# Tuning a nanobody against a MarR family regulator

Target, a MarR family transcriptional regulator from Fulvivirgaceae: MLYSIRDVYRIKNIDIEPNWHFVFLILKDHKTRTMSEMAEAFQLSQPAVVKIINKMKKRGYIDIVQDGHDNRKRQLRLSKKAVDLLPMFETIWSAGQLSIRQMLQDNEQFLAELESLEQQLQHKSFNERILTNLKCQEK

Starting nanobody: QVQLQESGGGLVQAGGSLRLSCAASGSLLSAYDVGWYRQAPGKQRELVAVIAIVMTNYADSVKGRFTISRDNAKNTVYLQMDSLRPEDTAVYYCNALRLGLGVRSYWGQGTQVTVSS

In silico complex, binder last:
Amino acid sequence: MLYSIRDVYRIKNIDIEPNWHFVFLILKDHKTRTMSEMAEAFQLSQPAVVKIINKMKKRGYIDIVQDGHDNRKRQLRLSKKAVDLLPMFETIWSAGQLSIRQMLQDNEQFLAELESLEQQLQHKSFNERILTNLKCQEK
Amino acid sequence: QVQLQESGGGLVQAGGSLRLSCAASGSLLSAYDVGWYRQAPGKQRELVAVIAIVMTNYADSVKGRFTISRDNAKNTVYLQMDSLRPEDTAVYYCNALRLGLGVRSYWGQGTQVTVSS
Repeated sequence: MLYSIRDVYRIKNIDIEPNWHFVFLILKDHKTRTMSEMAEAFQLSQPAVVKIINKMKKRGYIDIVQDGHDNRKRQLRLSKKAVDLLPMFETIWSAGQLSIRQMLQDNEQFLAELESLEQQLQHKSFNERILTNLKCQEK
Repeated sequence: QVQLQESGGGLVQAGGSLRLSCAASGSLLSAYDVGWYRQAPGKQRELVAVIAIVMTNYADSVKGRFTISRDNAKNTVYLQMDSLRPEDTAVYYCNALRLGLGVRSYWGQGTQVTVSS
């Protein structure tokens, strides 16, 4: 799936990466947000969000608005370039999301299994489960 | 933890209307695509309507009668159901799906819609 959307971007000469659409969507609805607010919204670590934001800034999609001299108050917003291109991007992203739902068809059992798997990973990480099983084999 | 709560179900006569709501807490629905599903007794759950970012799609059985919409300020997705028929009787569920930045899939508890003839 990620490689397929990257091919669509390449064909249309679009210089965004997969998963950047989440940043556009969050900032579209809110004028500015901090790195911490972005990380909370995505349920990601701050380093992971910082890496994404830095690439988007280099490509001209993110502006940083500093509020005084406190770096912790730095606000992120969409640039004019991002706002101008957003309608085209949203059309492509919507087509991708609808395509995923079409590939799932009416298979509600698969979606229920995805939810169950995510709940299990939130309860106990995959690494913790591996370590537990290794410990049990010592018996 | 993301929680979804459906509401707006009930008993309605054929030809009537209902508006279902799917309200989210714990995360912003703007980062998700949202599907409404329904499950009648003895049948498999089926996809009824989807709202992506700017596009919608509907099952053929509900086209022209149902409308899905999103209010990001209220963190809520709606299903407007008009011209209801007895065959629309089911438990209706919303599902929020995000594939990317990790898999996230959440289901609501469901709301009963009953359409009497």

The site is mostly helical. In the starting model, the binder's CDR2 lies along target Glu90 to Leu98, and CDR3 reaches a hydrophobic patch around target Phe22, Phe42 and Leu44. Target Arg101 forms a salt bridge with binder Asp33 and hydrogen bonds with binder Tyr37 and Asn95.

All structures and changes in binding described here are computed, and none has been checked by measurement. Residues are numbered sequentially along each chain, not by an antibody scheme. Each trial mutates the parent, the best binder so far.

## Trial 1

G26R/G35E is predicted to impair binding severely, and the parent stays. These CDR1 glycines only graze target Gln43 and Arg101, respectively, and the variant has no reliable pose. Glutamate might seem a natural partner for arginine, but position 35 may lack room for it, or position 26 may need glycine's flexibility.

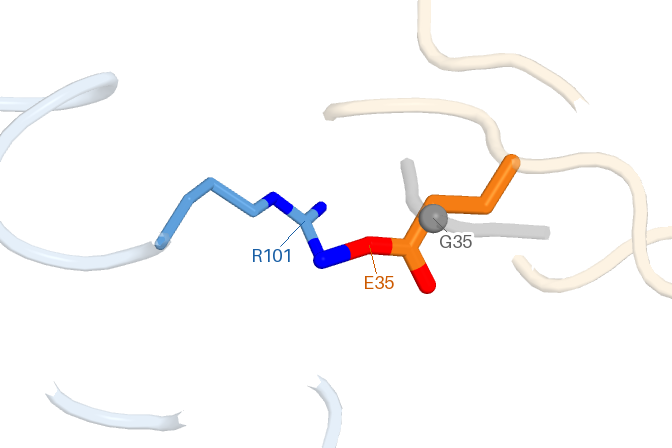
G35E beside target Arg101, with the old side chain gray, the new one orange and target residues blue, as in all close-ups. These views use one predicted model apiece and draw its polar contacts as dashes; some don't hold up in repeat predictions, and the text doesn't count them.

## Trial 2

V54N/M55N/V103K is far inferior by the score and is dropped. In the parent's CDR2, Val54 rests on target Glu90, and Met55 covers target Thr91, Ser94, Ala95 and Leu98; Val103 in CDR3 makes little contact. No dependable pose emerges, plausibly because polar asparagines replace that nonpolar cover poorly.

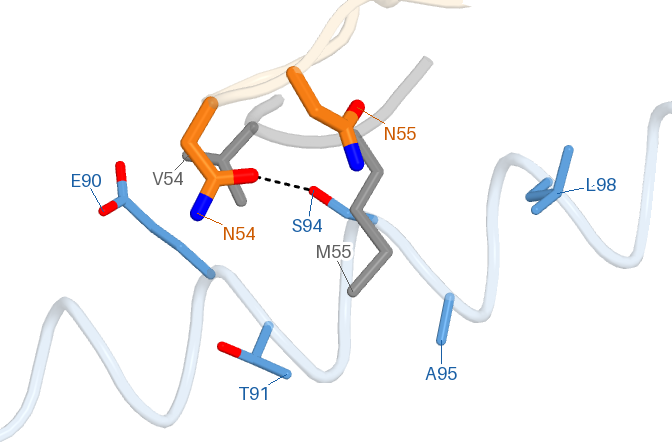
V54N and M55N with target Glu90, Thr91, Ser94, Ala95 and Leu98.

## Trial 3

L99F/L101W/S105Y is computed to be favorable and becomes the parent. In CDR3, Phe99 keeps target Ile100 and adds Leu104. Trp101 keeps target Asn19, Phe22 and Leu44, exchanging Phe42 for Ile52. Tyr105 lies against target Glu108 and Leu111, where serine hardly reached the surface. Broad aromatic rings probably fill these spaces better, though their separate contributions are unknown.

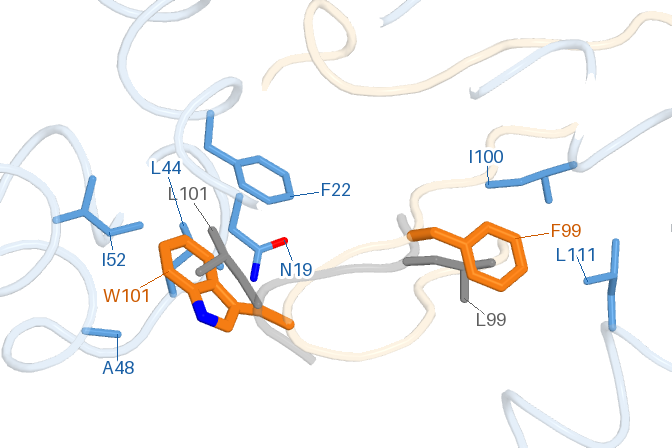
L101W and L99F with target Asn19, Phe22, Leu44, Ile52 and Ile100.

## Trial 4

V50I/G102L is inferior by the score, so the parent stands. Ile50 in CDR2 meets target Leu98 and Arg101 just as valine did, while Leu102 in CDR3 turns a glancing contact with target Glu118 into packing. Elsewhere, binder Ala31 loses its backbone hydrogen bond to target Gln97, and binder Tyr105 leaves target Glu108. The added bulk may displace neighboring contacts.

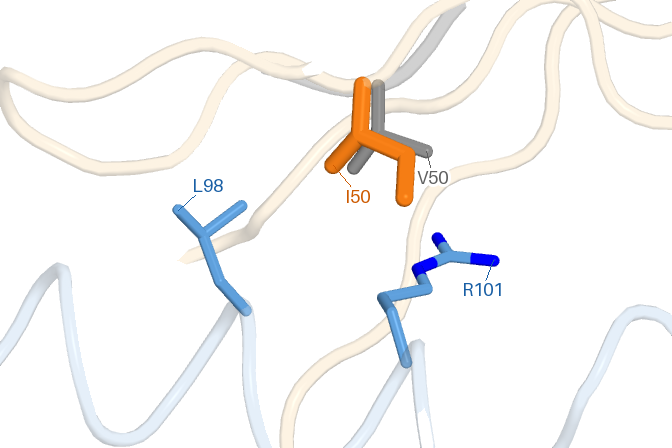
V50I with target Leu98 and Arg101.

## Trial 5

With I53Y/G100W/W101L, predicted binding is greatly impaired, and the variant is discarded. The parent's Ile53 nestles among target Leu25, Glu90, Trp93 and Gln97, while its Gly100 skims target Asn19 and Phe22. Large rings may not fit at either place, and Leu101 gives up tryptophan's broad face. Without a credible pose, these explanations cannot be separated.

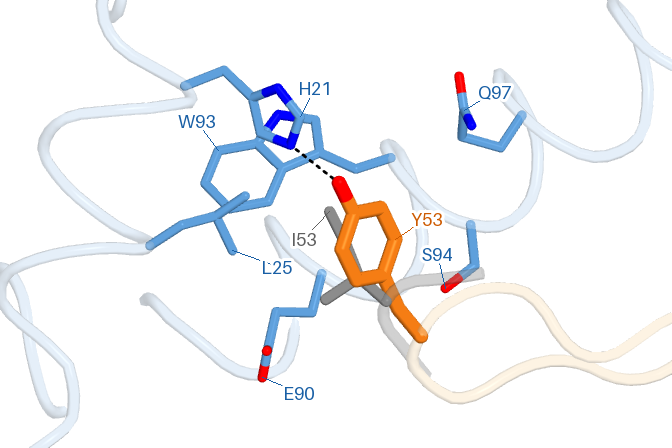
I53Y with target Leu25, Glu90, Trp93 and Gln97.

## Trial 6

S30T/D33N/A52V is computed to be unfavorable and is not kept. Position 30 in CDR1 remains marginal. Neutral Asn33 hydrogen-bonds to target Gln97 but forfeits the salt bridge to target Arg101, a likely cost. Val52 retains alanine's packing partners, although a backbone hydrogen bond to target Ser94 shifts to it from binder Ile53, suggesting that CDR2 has moved.

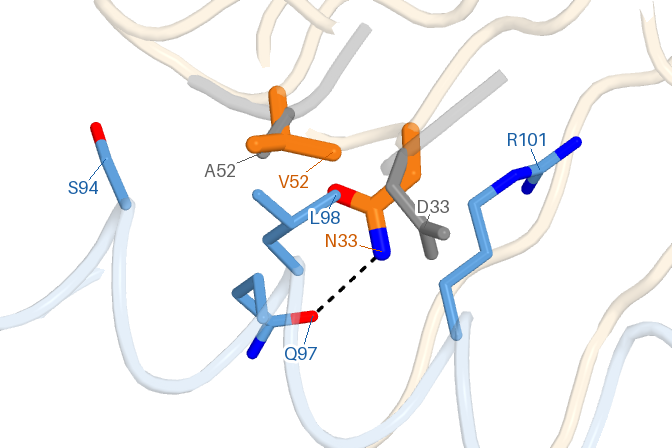
A52V and D33N with target Ser94, Gln97, Leu98 and Arg101.

## Trial 7

D33Q/I53P scores as far inferior, leaving the parent in place. The variant has no trustworthy pose. Glutamine lacks the charge that paired binder Asp33 with target Arg101. Proline restricts the backbone and has no amide hydrogen, so it could disturb the hydrogen bonds from binder Ile53's backbone to target Ser94 and Gln97.

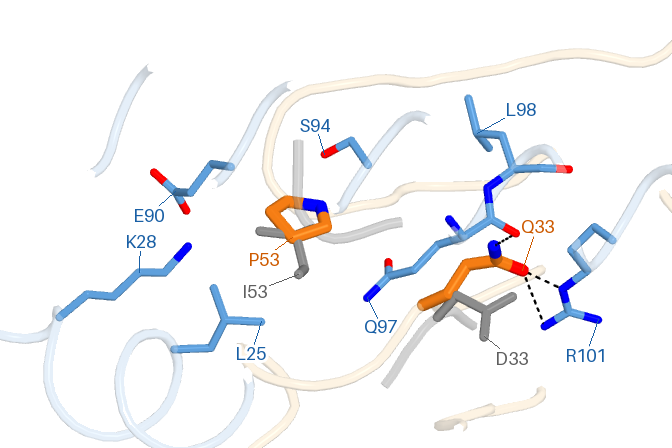
I53P and D33Q with target Leu25, Ser94, Gln97 and Arg101.

## Trial 8

A31L/V50I is predicted to improve binding and is carried forward. Leu31 in CDR1 keeps target Phe22 and Phe42 and adds Leu25, though its backbone bond to target Gln97 goes. Ile50 again has valine's partners, and binder Tyr37 gains a hydrogen bond to target Asp106. Better filling of the hydrophobic patch by leucine is a plausible explanation, but it is not tested alone.

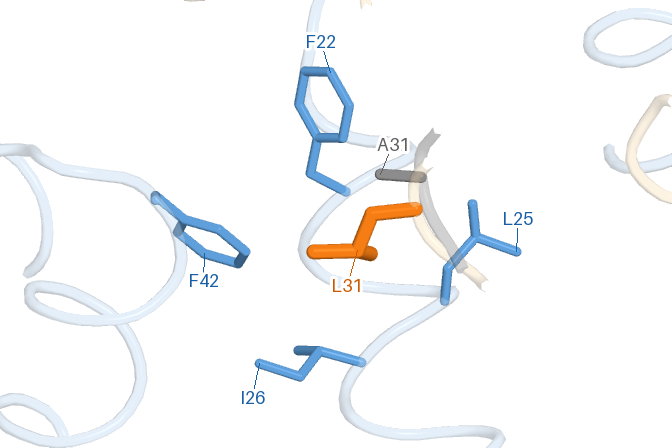
A31L with target Phe22, Leu25, Ile26 and Phe42.

## Trial 9

D33E/I53V/R98K leaves predicted binding essentially unchanged, and the parent is retained. Glu33 preserves the salt bridge to target Arg101. The smaller Val53 loses packing against target Trp93 and Gln97 but keeps its backbone hydrogen bonds. Lys98, like arginine, rests on target Phe22. Conserving each side chain's character appears to be tolerated here.

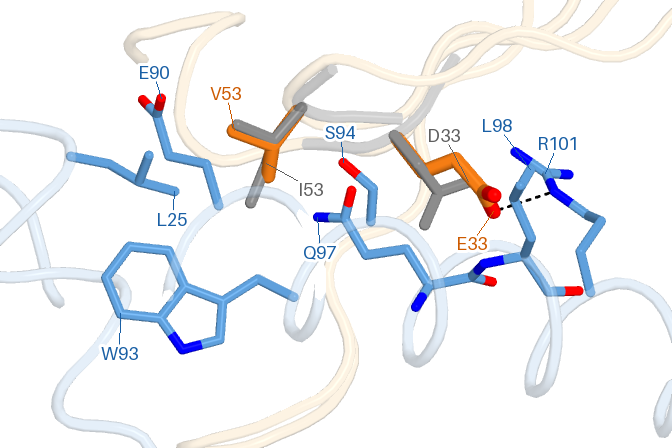
I53V and D33E with target Leu25, Glu90, Trp93, Gln97 and Arg101.

## Trial 10

D33E/G35W/W101G is computed to be strongly unfavorable and is set aside, with no convincing pose. Since Glu33 was just tolerated, suspicion falls on the other mutations. Gly101 removes the ring that contacted target Asn19, Phe22, Phe42, Leu44 and Ile52, while Trp35 may crowd the space beside target Arg101.

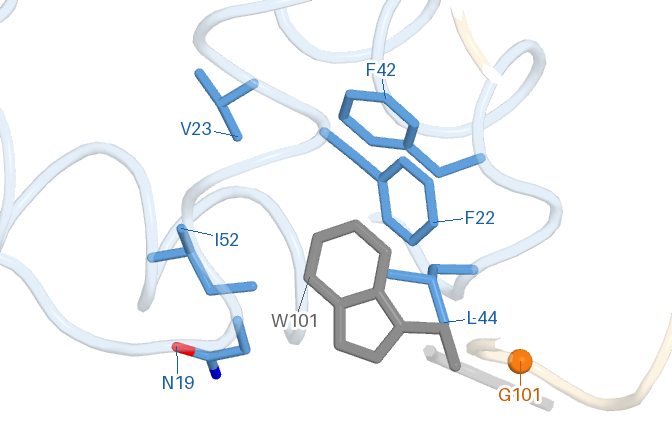
W101G with target Asn19, Phe22, Phe42, Leu44 and Ile52.

## Trial 11

I53Q/M55Y/L97D is predicted to weaken binding sharply, so the parent continues. The model finds no reliable pose. Gln53 puts a polar group near target Leu25 and Trp93, and rigid Tyr55 may not follow the helix as methionine does. Asp97 offers target Arg101 an opposite charge but removes leucine's packing against it.

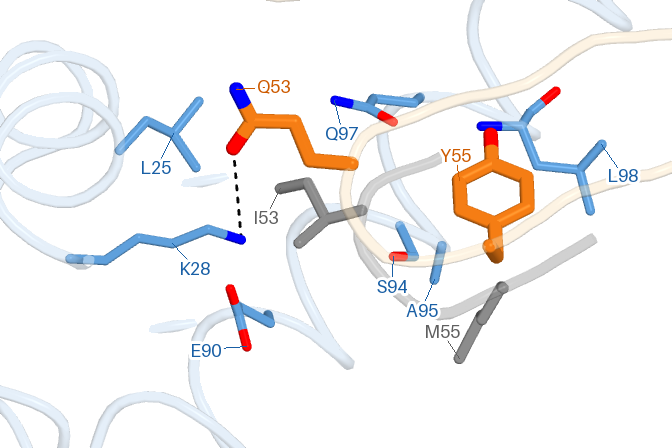
I53Q and M55Y with target Leu25, Glu90, Ser94, Ala95 and Leu98.

## Trial 12

S30I/G102V is superior by the score and becomes the parent. Ile30 exchanges serine's hydrogen bond to target Asp29 for nonpolar contact with target Leu25. Val102 only brushes the target, yet nearby binder Arg98 gains hydrogen bonds to target Gln43 and the Ala41 backbone, and binder Trp101's backbone bonds to target Asn19. Valine may steady CDR3, though either mutation could drive the gain.

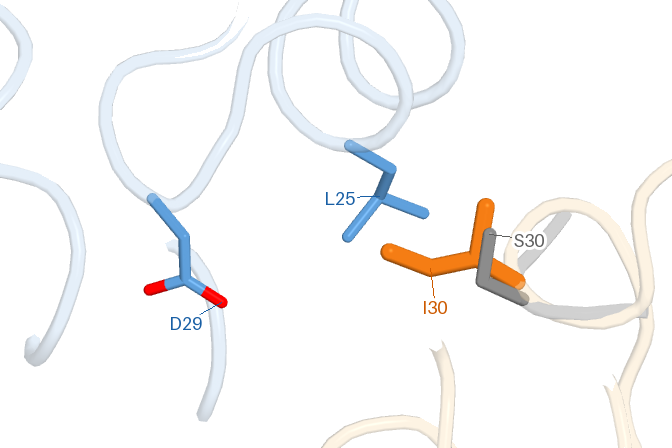
S30I with target Leu25 and Asp29.

## Trial 13

The score ranks A96Y/V103K as far inferior, and it is dropped. In the parent, these CDR3 residues lightly touch target Arg101 and Glu118, respectively. The variant has no dependable pose, so contacts cannot explain the result. Lys103 also appeared in trial 2, making it suspect despite the nearby acid, but it is never isolated.

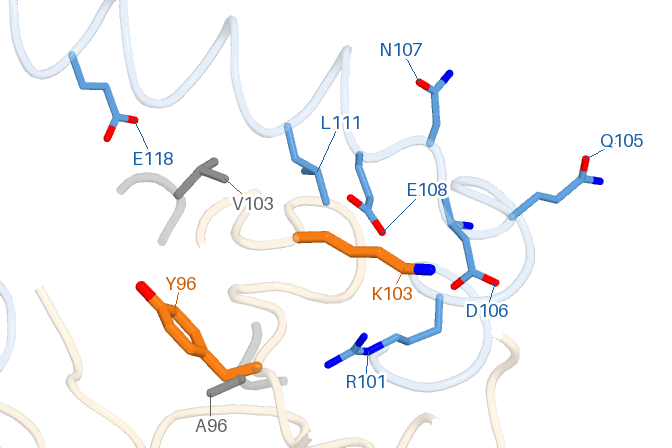
V103K and A96Y laid onto the parent's pose, with target Arg101, Glu108, Leu111 and Glu118.

## Trial 14

L31K/V34Y/R104Q is computed to be highly unfavorable and is not adopted. Lys31 keeps target Phe22 and bonds to Gln43, but loses Ala41 and Phe42. Tyr34, like valine, scarcely touches target Arg101, and Gln104 loses arginine's hydrogen bond to target Gln43. A charge at position 31 probably suits the hydrophobic patch poorly.

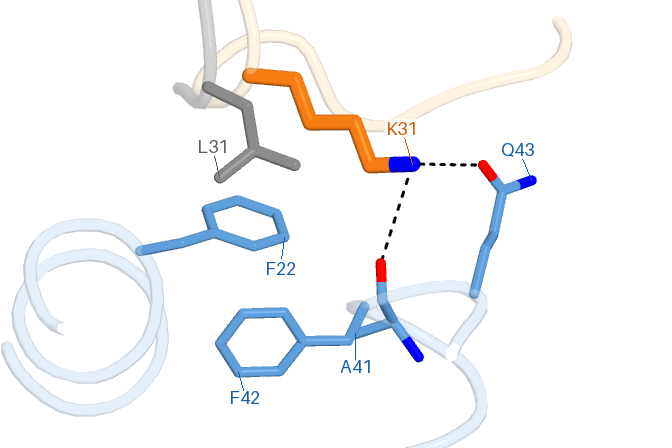
L31K with target Phe22, Ala41, Phe42 and Gln43.

## Trial 15

I30F/I50A/R98N brings a large predicted impairment, and the parent stays. Phe30 adds target Ile26 to its Leu25 contact, but Ala50 largely withdraws from target Leu98 and Arg101. Asn98 keeps target Phe22 while losing arginine's bonds to Ala41 and Gln43. The shorter side chains likely surrender more than the ring adds.

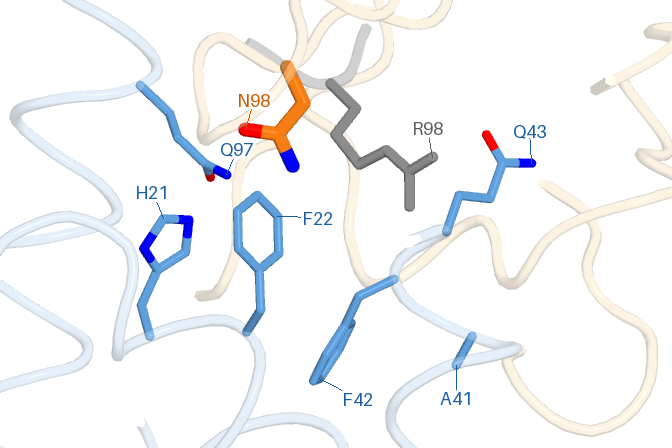
R98N with target Phe22, Ala41, Phe42 and Gln43.

## Trial 16

L31A/Y105S, which restores two starting residues, is far inferior by the score and is discarded. Ala31 regains its backbone bond to target Gln97 but loses Ala41 and Phe42. Ser105 touches target Leu114 in place of Glu108 and Leu111, and binder Tyr37 loses target Asp106. This supports the value of the larger side chains as a pair.

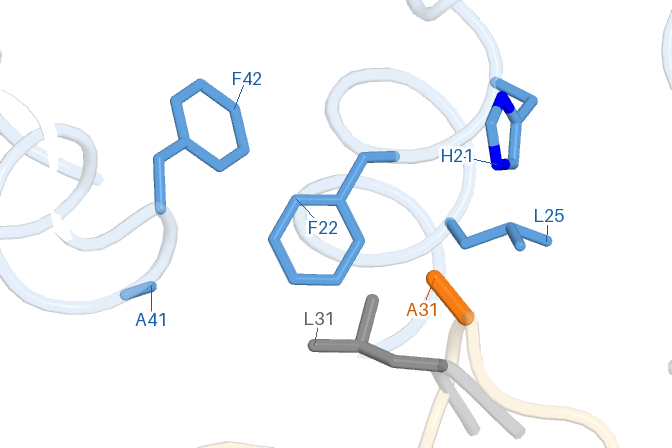
L31A with target Phe22, Leu25, Ala41 and Phe42.

## Trial 17

L28M/V102I/Y105D is predicted to impair binding and is not kept. Met28 in CDR1 retains target Ile26, and Ile102 now presses on target Gln43. Asp105 keeps target Leu111 but loses Glu108, which may repel it. Binder Tyr37 also loses its hydrogen bond to target Asp106.

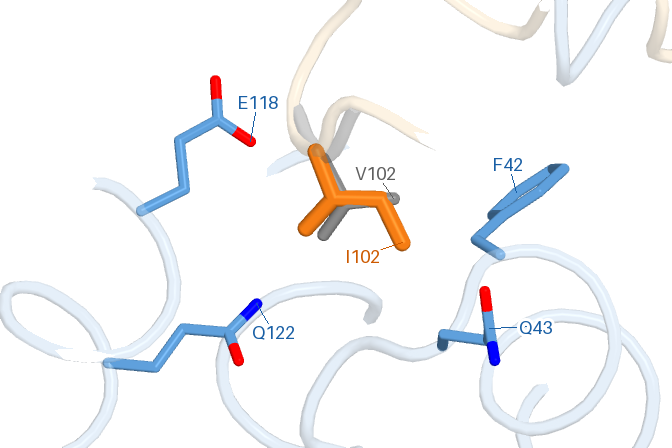
V102I with target Phe42, Gln43, Glu118 and Gln122.

## Trial 18

A52S/V102L is computed to be unfavorable, so the parent remains. Ser52 keeps target Leu98 but loses packing on Ser94 and Gln97, and the backbone bond to Ser94 again shifts from position 53 to 52. Leu102 meets target Gln43, while binder Asp33 loses packing on target Gln97 and Arg101. Either a disturbed CDR2 or excess bulk in CDR3 could be responsible.

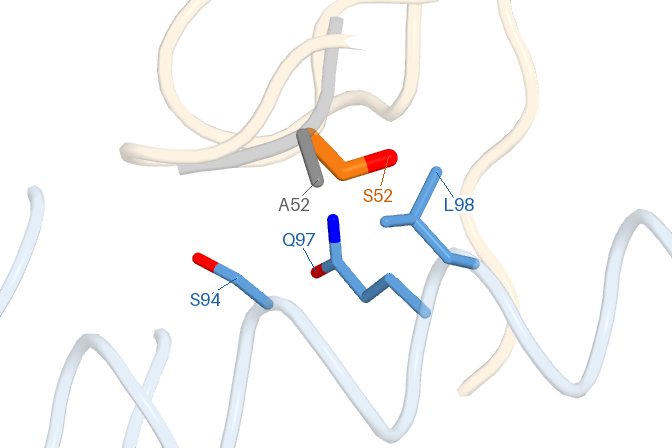
A52S with target Ser94, Gln97 and Leu98.

## The final design

The best design comes from trial 12 and carries S30I/A31L/V50I/L99F/L101W/G102V/S105Y. It is far superior to the start by the score, and its modelled interface is moderately confident.

Final nanobody: QVQLQESGGGLVQAGGSLRLSCAASGSLLILYDVGWYRQAPGKQRELVAIIAIVMTNYADSVKGRFTISRDNAKNTVYLQMDSLRPEDTAVYYCNALRFGWVVRYYWGQGTQVTVSS

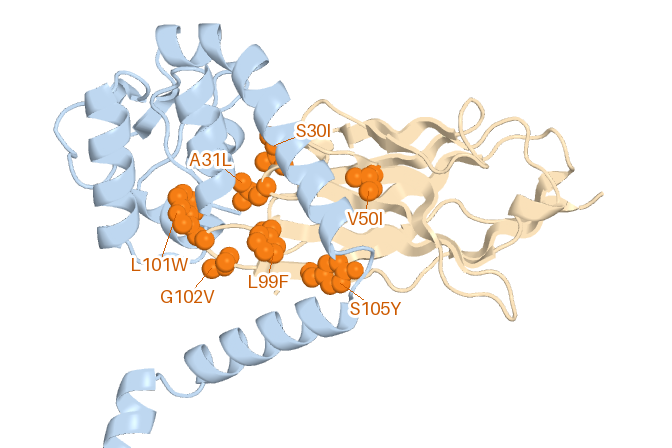
The final complex, with the target pale blue, the binder pale orange and side chains that differ from the start as orange spheres.

## What this target wants

The predictions favor hydrophobic coverage around target Phe22, Leu25 and Phe42, supplied by binder Ile30, Leu31 and Trp101. They also favor aromatic binder residues at 99, against target Ile100, and at 105, against target Glu108 and Leu111. Along target Glu90 to Leu98, they favor compact or flexible nonpolar side chains in CDR2: isoleucine or valine at 50 and 53, alanine at 52, valine at 54 and methionine at 55, with the backbone hydrogen bonds intact.

The preferred polar anchors are an acid at binder position 33, supported by Tyr37 and Asn95, for target Arg101, and a long basic residue at binder position 98, lying on target Phe22.

Because mutations came in groups, the warnings are inferences. The predictions argue against neutralizing binder position 33, making the nonpolar contacts polar, or shrinking the side chains at 31, 101 and 105. They also discourage large residues at 35, 96 and 100, lysine at 103, and anything bigger than valine at 102.